A binder at this site on PTS glucose transporter subunit IIA from Erysipelotrichales has a mixed surface to cover. Phenylalanine, leucine and valine side chains offer nonpolar packing, while the acids, lysines and hydroxyl groups among them need polar partners if they are taken out of water.

The target sequence is: MFKFLKNKSKKKILAPSEGYLMDLKSSKDELFSQKTLGDGFYIKMSDDKVYSPINGVVVSVFPTNHAFCIKGHNGEEIMVHIGVDTNLLNNGVIESKFKKGDEISEGDLLAEINLEEFKRLRIDAEVYVFILNNLEIDKDYRNDKSYVYDGDCILEMKE

The starting binder is an antibody Fv: VH: QVHLQQSGAELMKPGASVKISCKASGYTFTDYLMEWVKQRPGHGLEWIGDIYPGNGKTNYNENFKGKATFTADSSSNTAYMQLSSLTSEDSAVYYCARSARSSDFVFLYWGQGTLVTVSA VL: DIVMTQSPSSLTVTAGEKVTMSCKSSQSDNEYYSYSNLLTWYQQIPGQPPKLLIYWLSIRYSGVPDRFTGSGSGTDFTLTINSVQAEDLAVYYCQNYYDNTVTFGAGTKLELK

Numbering runs sequentially along each chain, without an antibody scheme, and binder residues are marked heavy or light. All structures are modeled, so every binding effect is a prediction rather than a measurement. Each candidate is built on and compared with the parent sequence, the best design up to that point.

Predicted affinity for the heavy S103A candidate goes up. The CDR-H3 serine only grazes target D29 and L31, and alanine keeps a faint contact with the latter. Nearby, heavy R101 trades a backbone hydrogen bond to target D29 for packing. Shedding a hydroxyl that has no partner on the target may make this loop cheaper to bury. The replacement is carried forward.

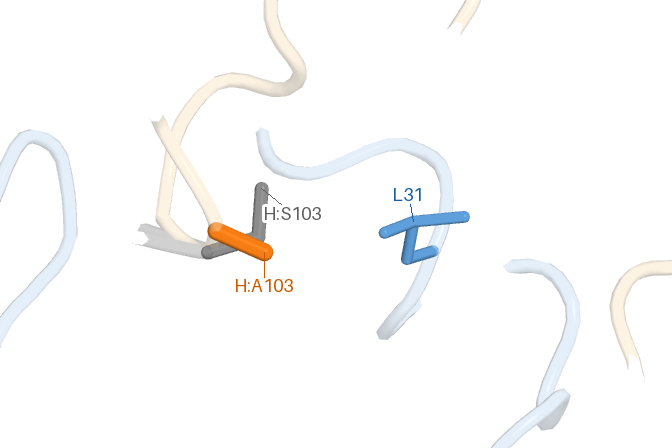
Heavy S103A beside target L31, with the old side chain gray, the new one orange and the target blue. Only one of the repeated predictions is pictured each time, with dashes for its possible hydrogen bonds; some don't hold up in repeat predictions, and the text doesn't count them.

A candidate carrying heavy D104P with light D29E, Y33I and R60G is predicted to fall far short of the parent sequence. Light I33 still meets target V61 and P63 but loses the tyrosine's contact with F62, and heavy P104 gives up a hydrogen bond to the target N87 backbone. Light E29 preserves the salt bridge to target K100, while light position 60 stays marginal. Lost aromatic packing is a plausible cause, though it is not isolated here.

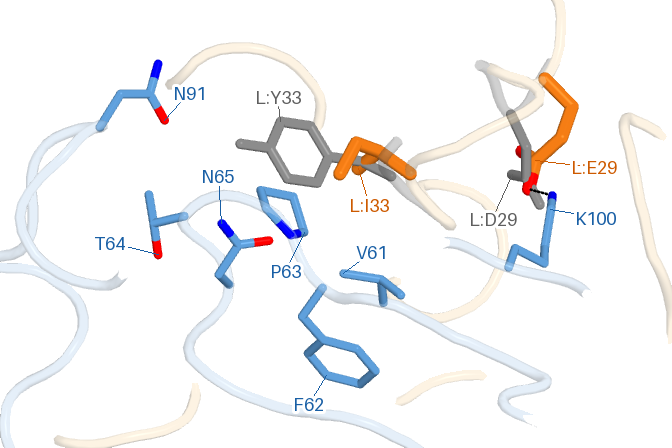
Light Y33I and D29E with target V61, F62, P63 and K100.

After light D29S, Y32E, Y35L and Y61L, modeled binding deteriorates sharply. In that order, the replacements remove the salt bridge to target K100, remove packing against target K99 and P63, and loosen contact with target L31. The losses probably add up, but their shares cannot be separated.

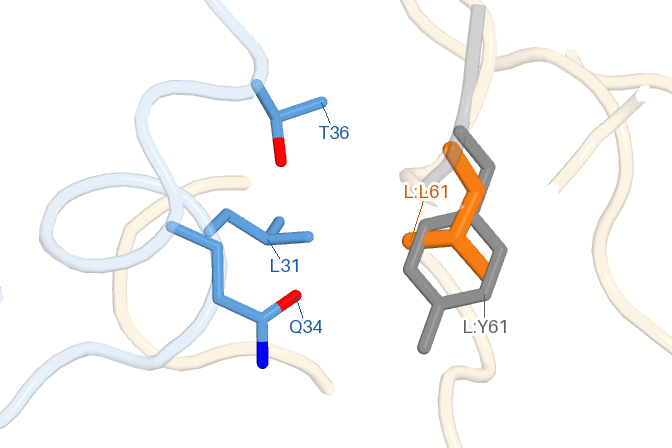
Light Y61L near target L31, Q34 and T36.

Comparing light L38W with the parent sequence gives a negative computed result for binding. Both side chains rest against target F62 and P63, so the larger ring finds no new partner. Elsewhere, light E31 loses its salt bridge to target K99, and heavy D104 shifts from target N87 to H66. The extra bulk may disturb how the antibody sits.

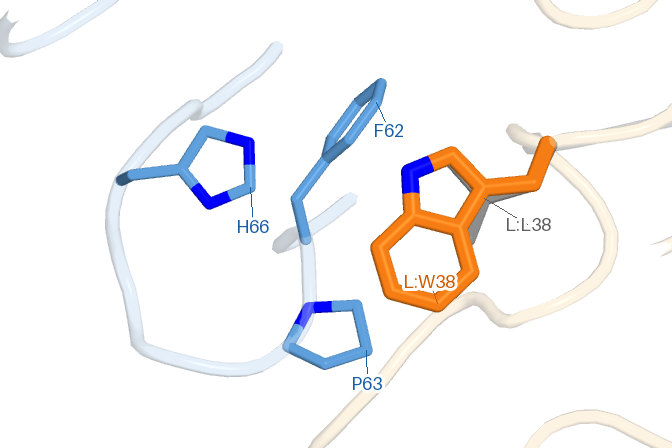
Light L38W with target F62, P63 and H66.

For heavy R101H, predicted affinity goes down. Histidine keeps the arginine's packing against target K28, D29, V84 and D85, but hydrogen bonding replaces the salt bridge to D85. Pairing with that acid appears to be worth more than relief from the like charge of target K28.

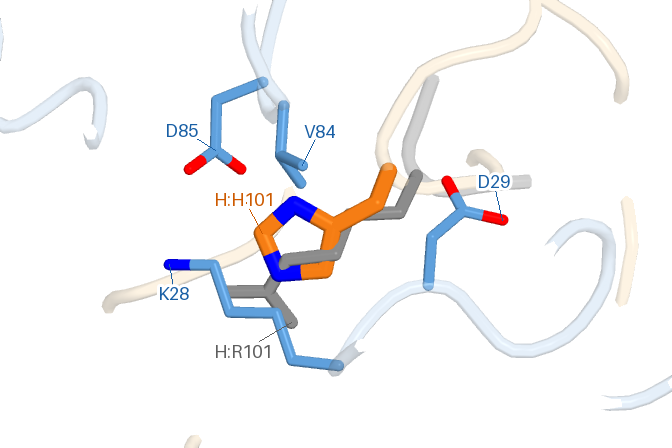
Heavy R101H among target K28, D29, V84 and D85.

With heavy Y52L and S102Q plus light Y55R and W56V, the binder is expected to underperform the parent sequence by a wide margin. In the parent sequence, heavy Y52 touches target L88, heavy S102 hydrogen-bonds to target D29, D85 and T86, and the light aromatics cover target L31, L37, F62, M79 and H81. The candidate cannot be placed reliably on the target, so its new contacts are unknown.

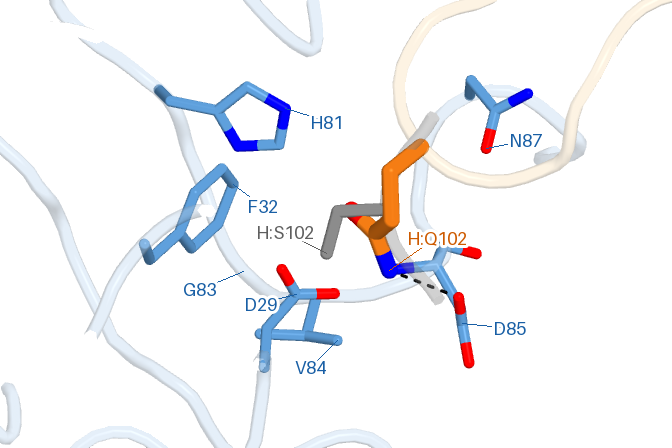
Heavy S102Q with target D29, F32, V84 and D85.

Following light S34K, predicted binding becomes much weaker. The serine lies against target S60 and hydrogen-bonds to the backbone of target V61, partly through its own main chain. Lysine merely brushes target V61 and P63, and the salt bridge from light D29 to target K100 also disappears. A long side chain probably prevents this close approach to the strand.

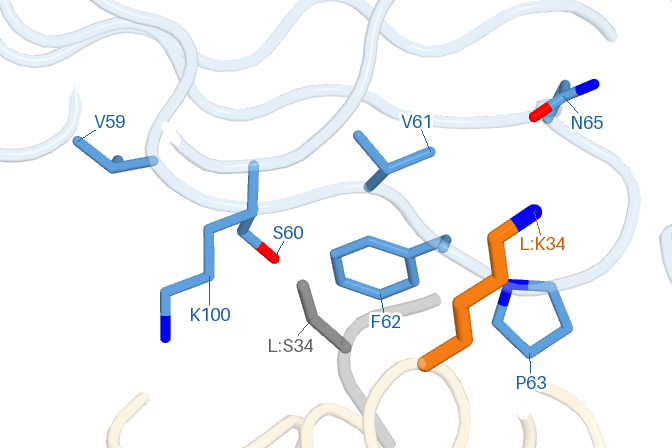
Light S34K beside target S60, V61, P63 and K100.

The computed effect of heavy S102G, F105I and L108A with light S34D is strongly negative for binding. Both replaced serines hydrogen-bond to the target backbone in the parent sequence, heavy L108 lies against target E30 and L31, and heavy F105 has no lasting contact. The serines are reasonable suspects, but no dependable bound arrangement emerges to show what changes.

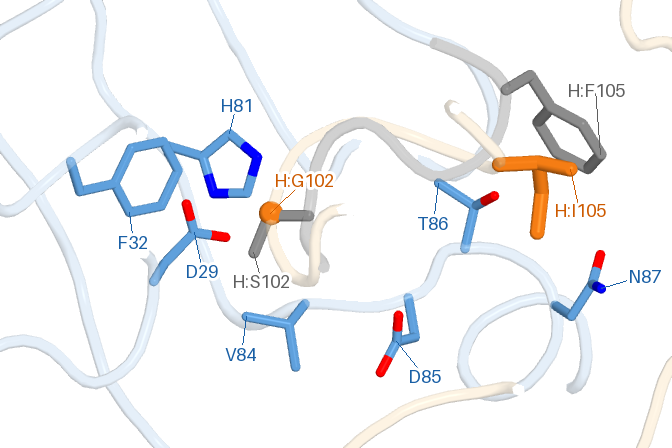
Heavy S102G and F105I with target D29, F32, D85, T86 and N87.

Predicted affinity for heavy L108N stays about the same. The leucine's packing against target E30 and L31 fades to a glancing contact with asparagine, which suggests that it contributes little. The parent sequence keeps leucine.

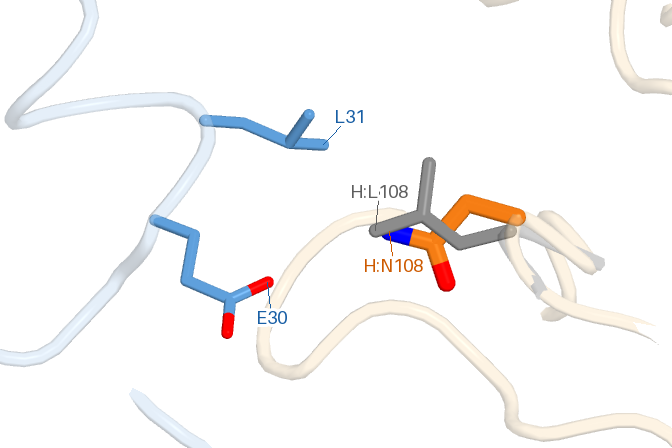
Heavy L108N next to target E30 and L31.

The candidate bearing light Y33R trails the parent sequence badly in modeled binding. Tyrosine spans target V61, F62 and P63, whereas the arginine variant has no trustworthy placement. A flexible, charged side chain is presumably a poor substitute for a ring on this nonpolar patch.

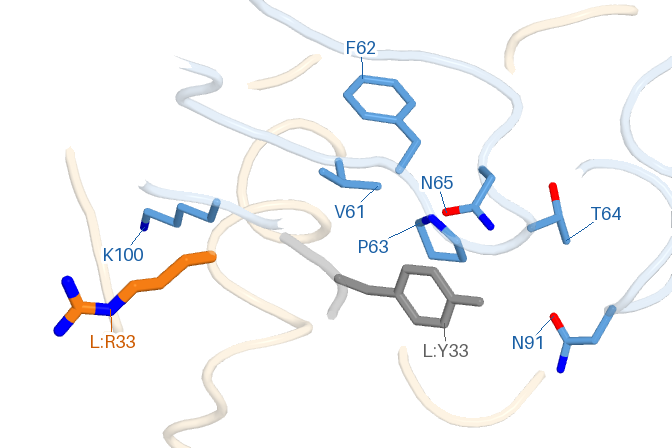
Light Y33R laid onto the pose of the parent sequence, near target V61, F62 and P63.

After light Y33N, expected binding deteriorates greatly. Asparagine holds none of the tyrosine's contacts, and the salt bridges from light D29 and E31 to target K100 and K99 vanish too. Since a neutral replacement also does poorly, the missing ring is a likelier common explanation than charge alone.

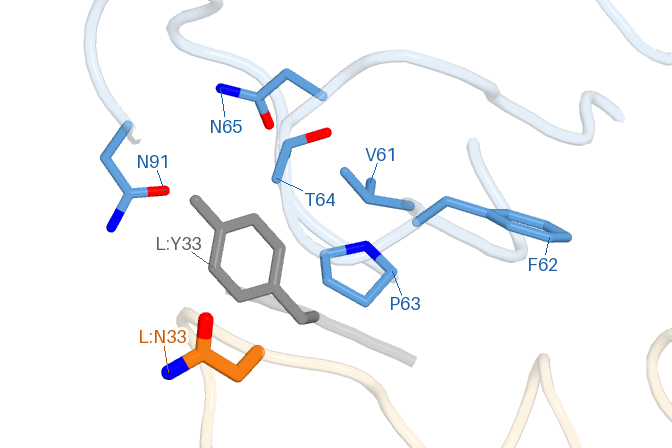
Light Y33N with target V61, F62, P63 and N91.

Against the parent sequence, heavy A100P with light D29E, Y33K and S62T computes as strongly unfavorable for binding. Heavy P100 sits more firmly on target L31, and light T62 hydrogen-bonds to target Q34 and T36. However, light E29 loses target K100, and light K33 only skims target P63 and N91. The result fits the earlier losses of light Y33, although the other replacements may contribute.

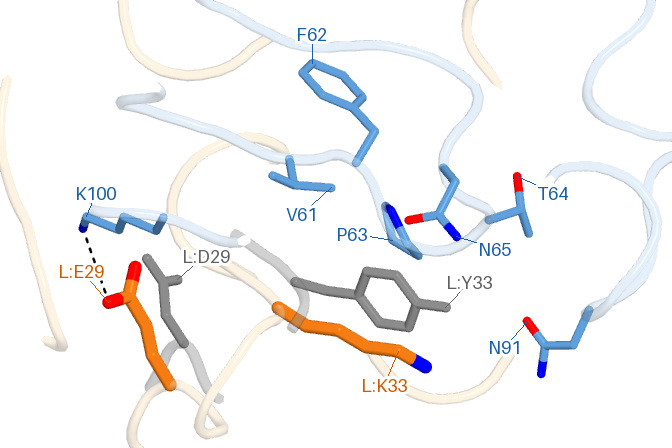
Light Y33K and D29E with target F62, P63, N91 and K100.

With light N37D, predicted affinity rises. The asparagine leans on target F62, while aspartate instead hydrogen-bonds to target S60. A carboxylate is a good acceptor for a serine hydroxyl, which may explain a gain that comes even as light D29 loses its salt bridge to target K100. This replacement joins heavy S103A in the parent sequence.

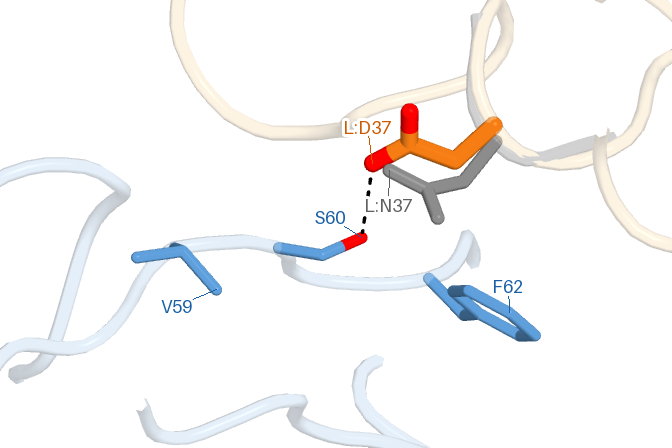
Light N37D beside target V59, S60 and F62.

Carrying heavy D104P with light Y32N, Y61L and S62T, the binder is predicted to outperform the parent sequence. Proline retains packing on target N87 but drops the aspartate's hydrogen bonds to target T86 and N87, while heavy R101 and S102 change their backbone pairing. Light position 62 moves its hydrogen bond from target Q34 to T36, and light N32 and L61 meet target K99 and L31 more loosely than the tyrosines do. Proline may help by stiffening CDR-H3, but the contacts give no clear explanation. All four are kept, including three that appeared in unfavorable combinations earlier.

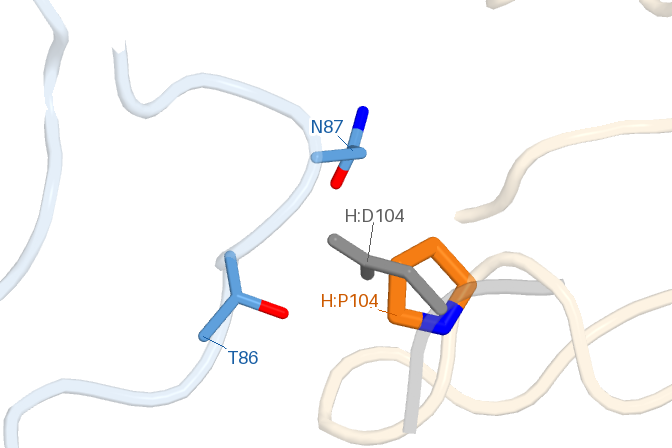
Heavy D104P with target T86 and N87.

After heavy Y32F, R101I and L108I with light Y35F, modeled binding drops steeply. Heavy I101 keeps the backbone hydrogen bonds but cannot form the salt bridge to target D85, and the light-chain salt bridges to target K99 and K100 are also lost. Heavy I108 loses target E30, heavy F32 stays peripheral, and light F35 still covers target P63. Lost charge pairing would agree with heavy R101H, though no single replacement can be blamed.

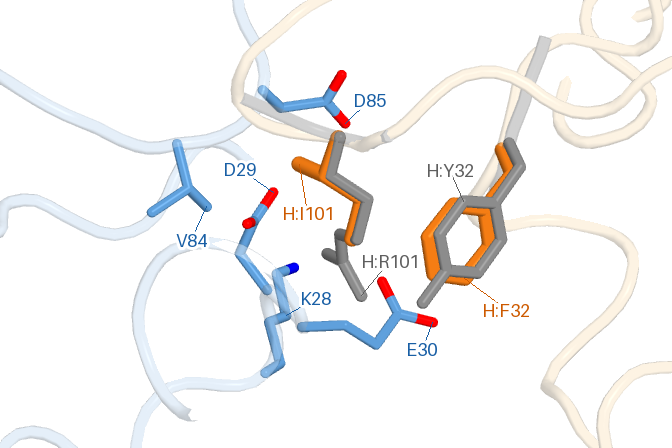
Heavy R101I and Y32F with target K28, E30, V84 and D85.

The best design overall combines heavy S103A and D104P with light Y32N, N37D, Y61L and S62T. Its interface is modeled with confidence, and it is predicted to bind far better than the starting antibody.

Its sequence is: VH: QVHLQQSGAELMKPGASVKISCKASGYTFTDYLMEWVKQRPGHGLEWIGDIYPGNGKTNYNENFKGKATFTADSSSNTAYMQLSSLTSEDSAVYYCARSARSAPFVFLYWGQGTLVTVSA VL: DIVMTQSPSSLTVTAGEKVTMSCKSSQSDNENYSYSDLLTWYQQIPGQPPKLLIYWLSIRLTGVPDRFTGSGSGTDFTLTINSVQAEDLAVYYCQNYYDNTVTFGAGTKLELK

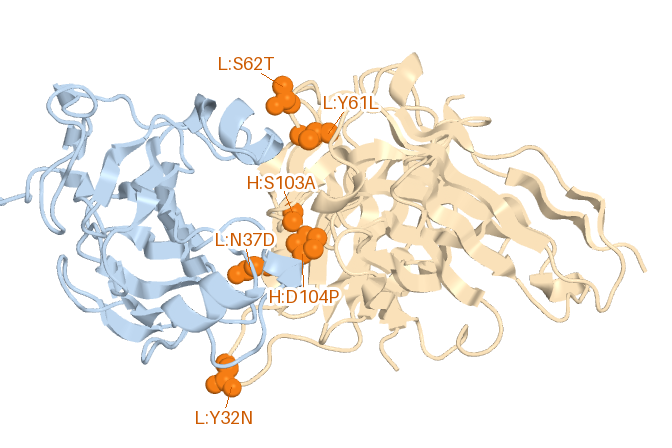
The final complex, with the target pale blue, the binder pale orange and the side chains that differ from the start as orange spheres.

The predictions favor a binder that covers target V61, F62 and P63 with tyrosine at light 33 and leucine at light 38. Alongside, they favor a small serine at light 34 to reach the target backbone and aspartate at light 37 to bond with target S60. In CDR-H3, they prefer arginine at heavy 101 to pair with target D85, and alanine at heavy 103. Heavy S102 supplies hydrogen bonds and light Y55 and W56 supply aromatic packing, so these look worth keeping, although they are changed only in groups. Support for heavy P104 and light T62 likewise comes only from a combination, while heavy 108 tolerates asparagine. The changes to avoid are trading the ring at light 33 for a polar or charged group, putting a long charged side chain at light 34, adding bulk at light 38 and removing the positive charge at heavy 101.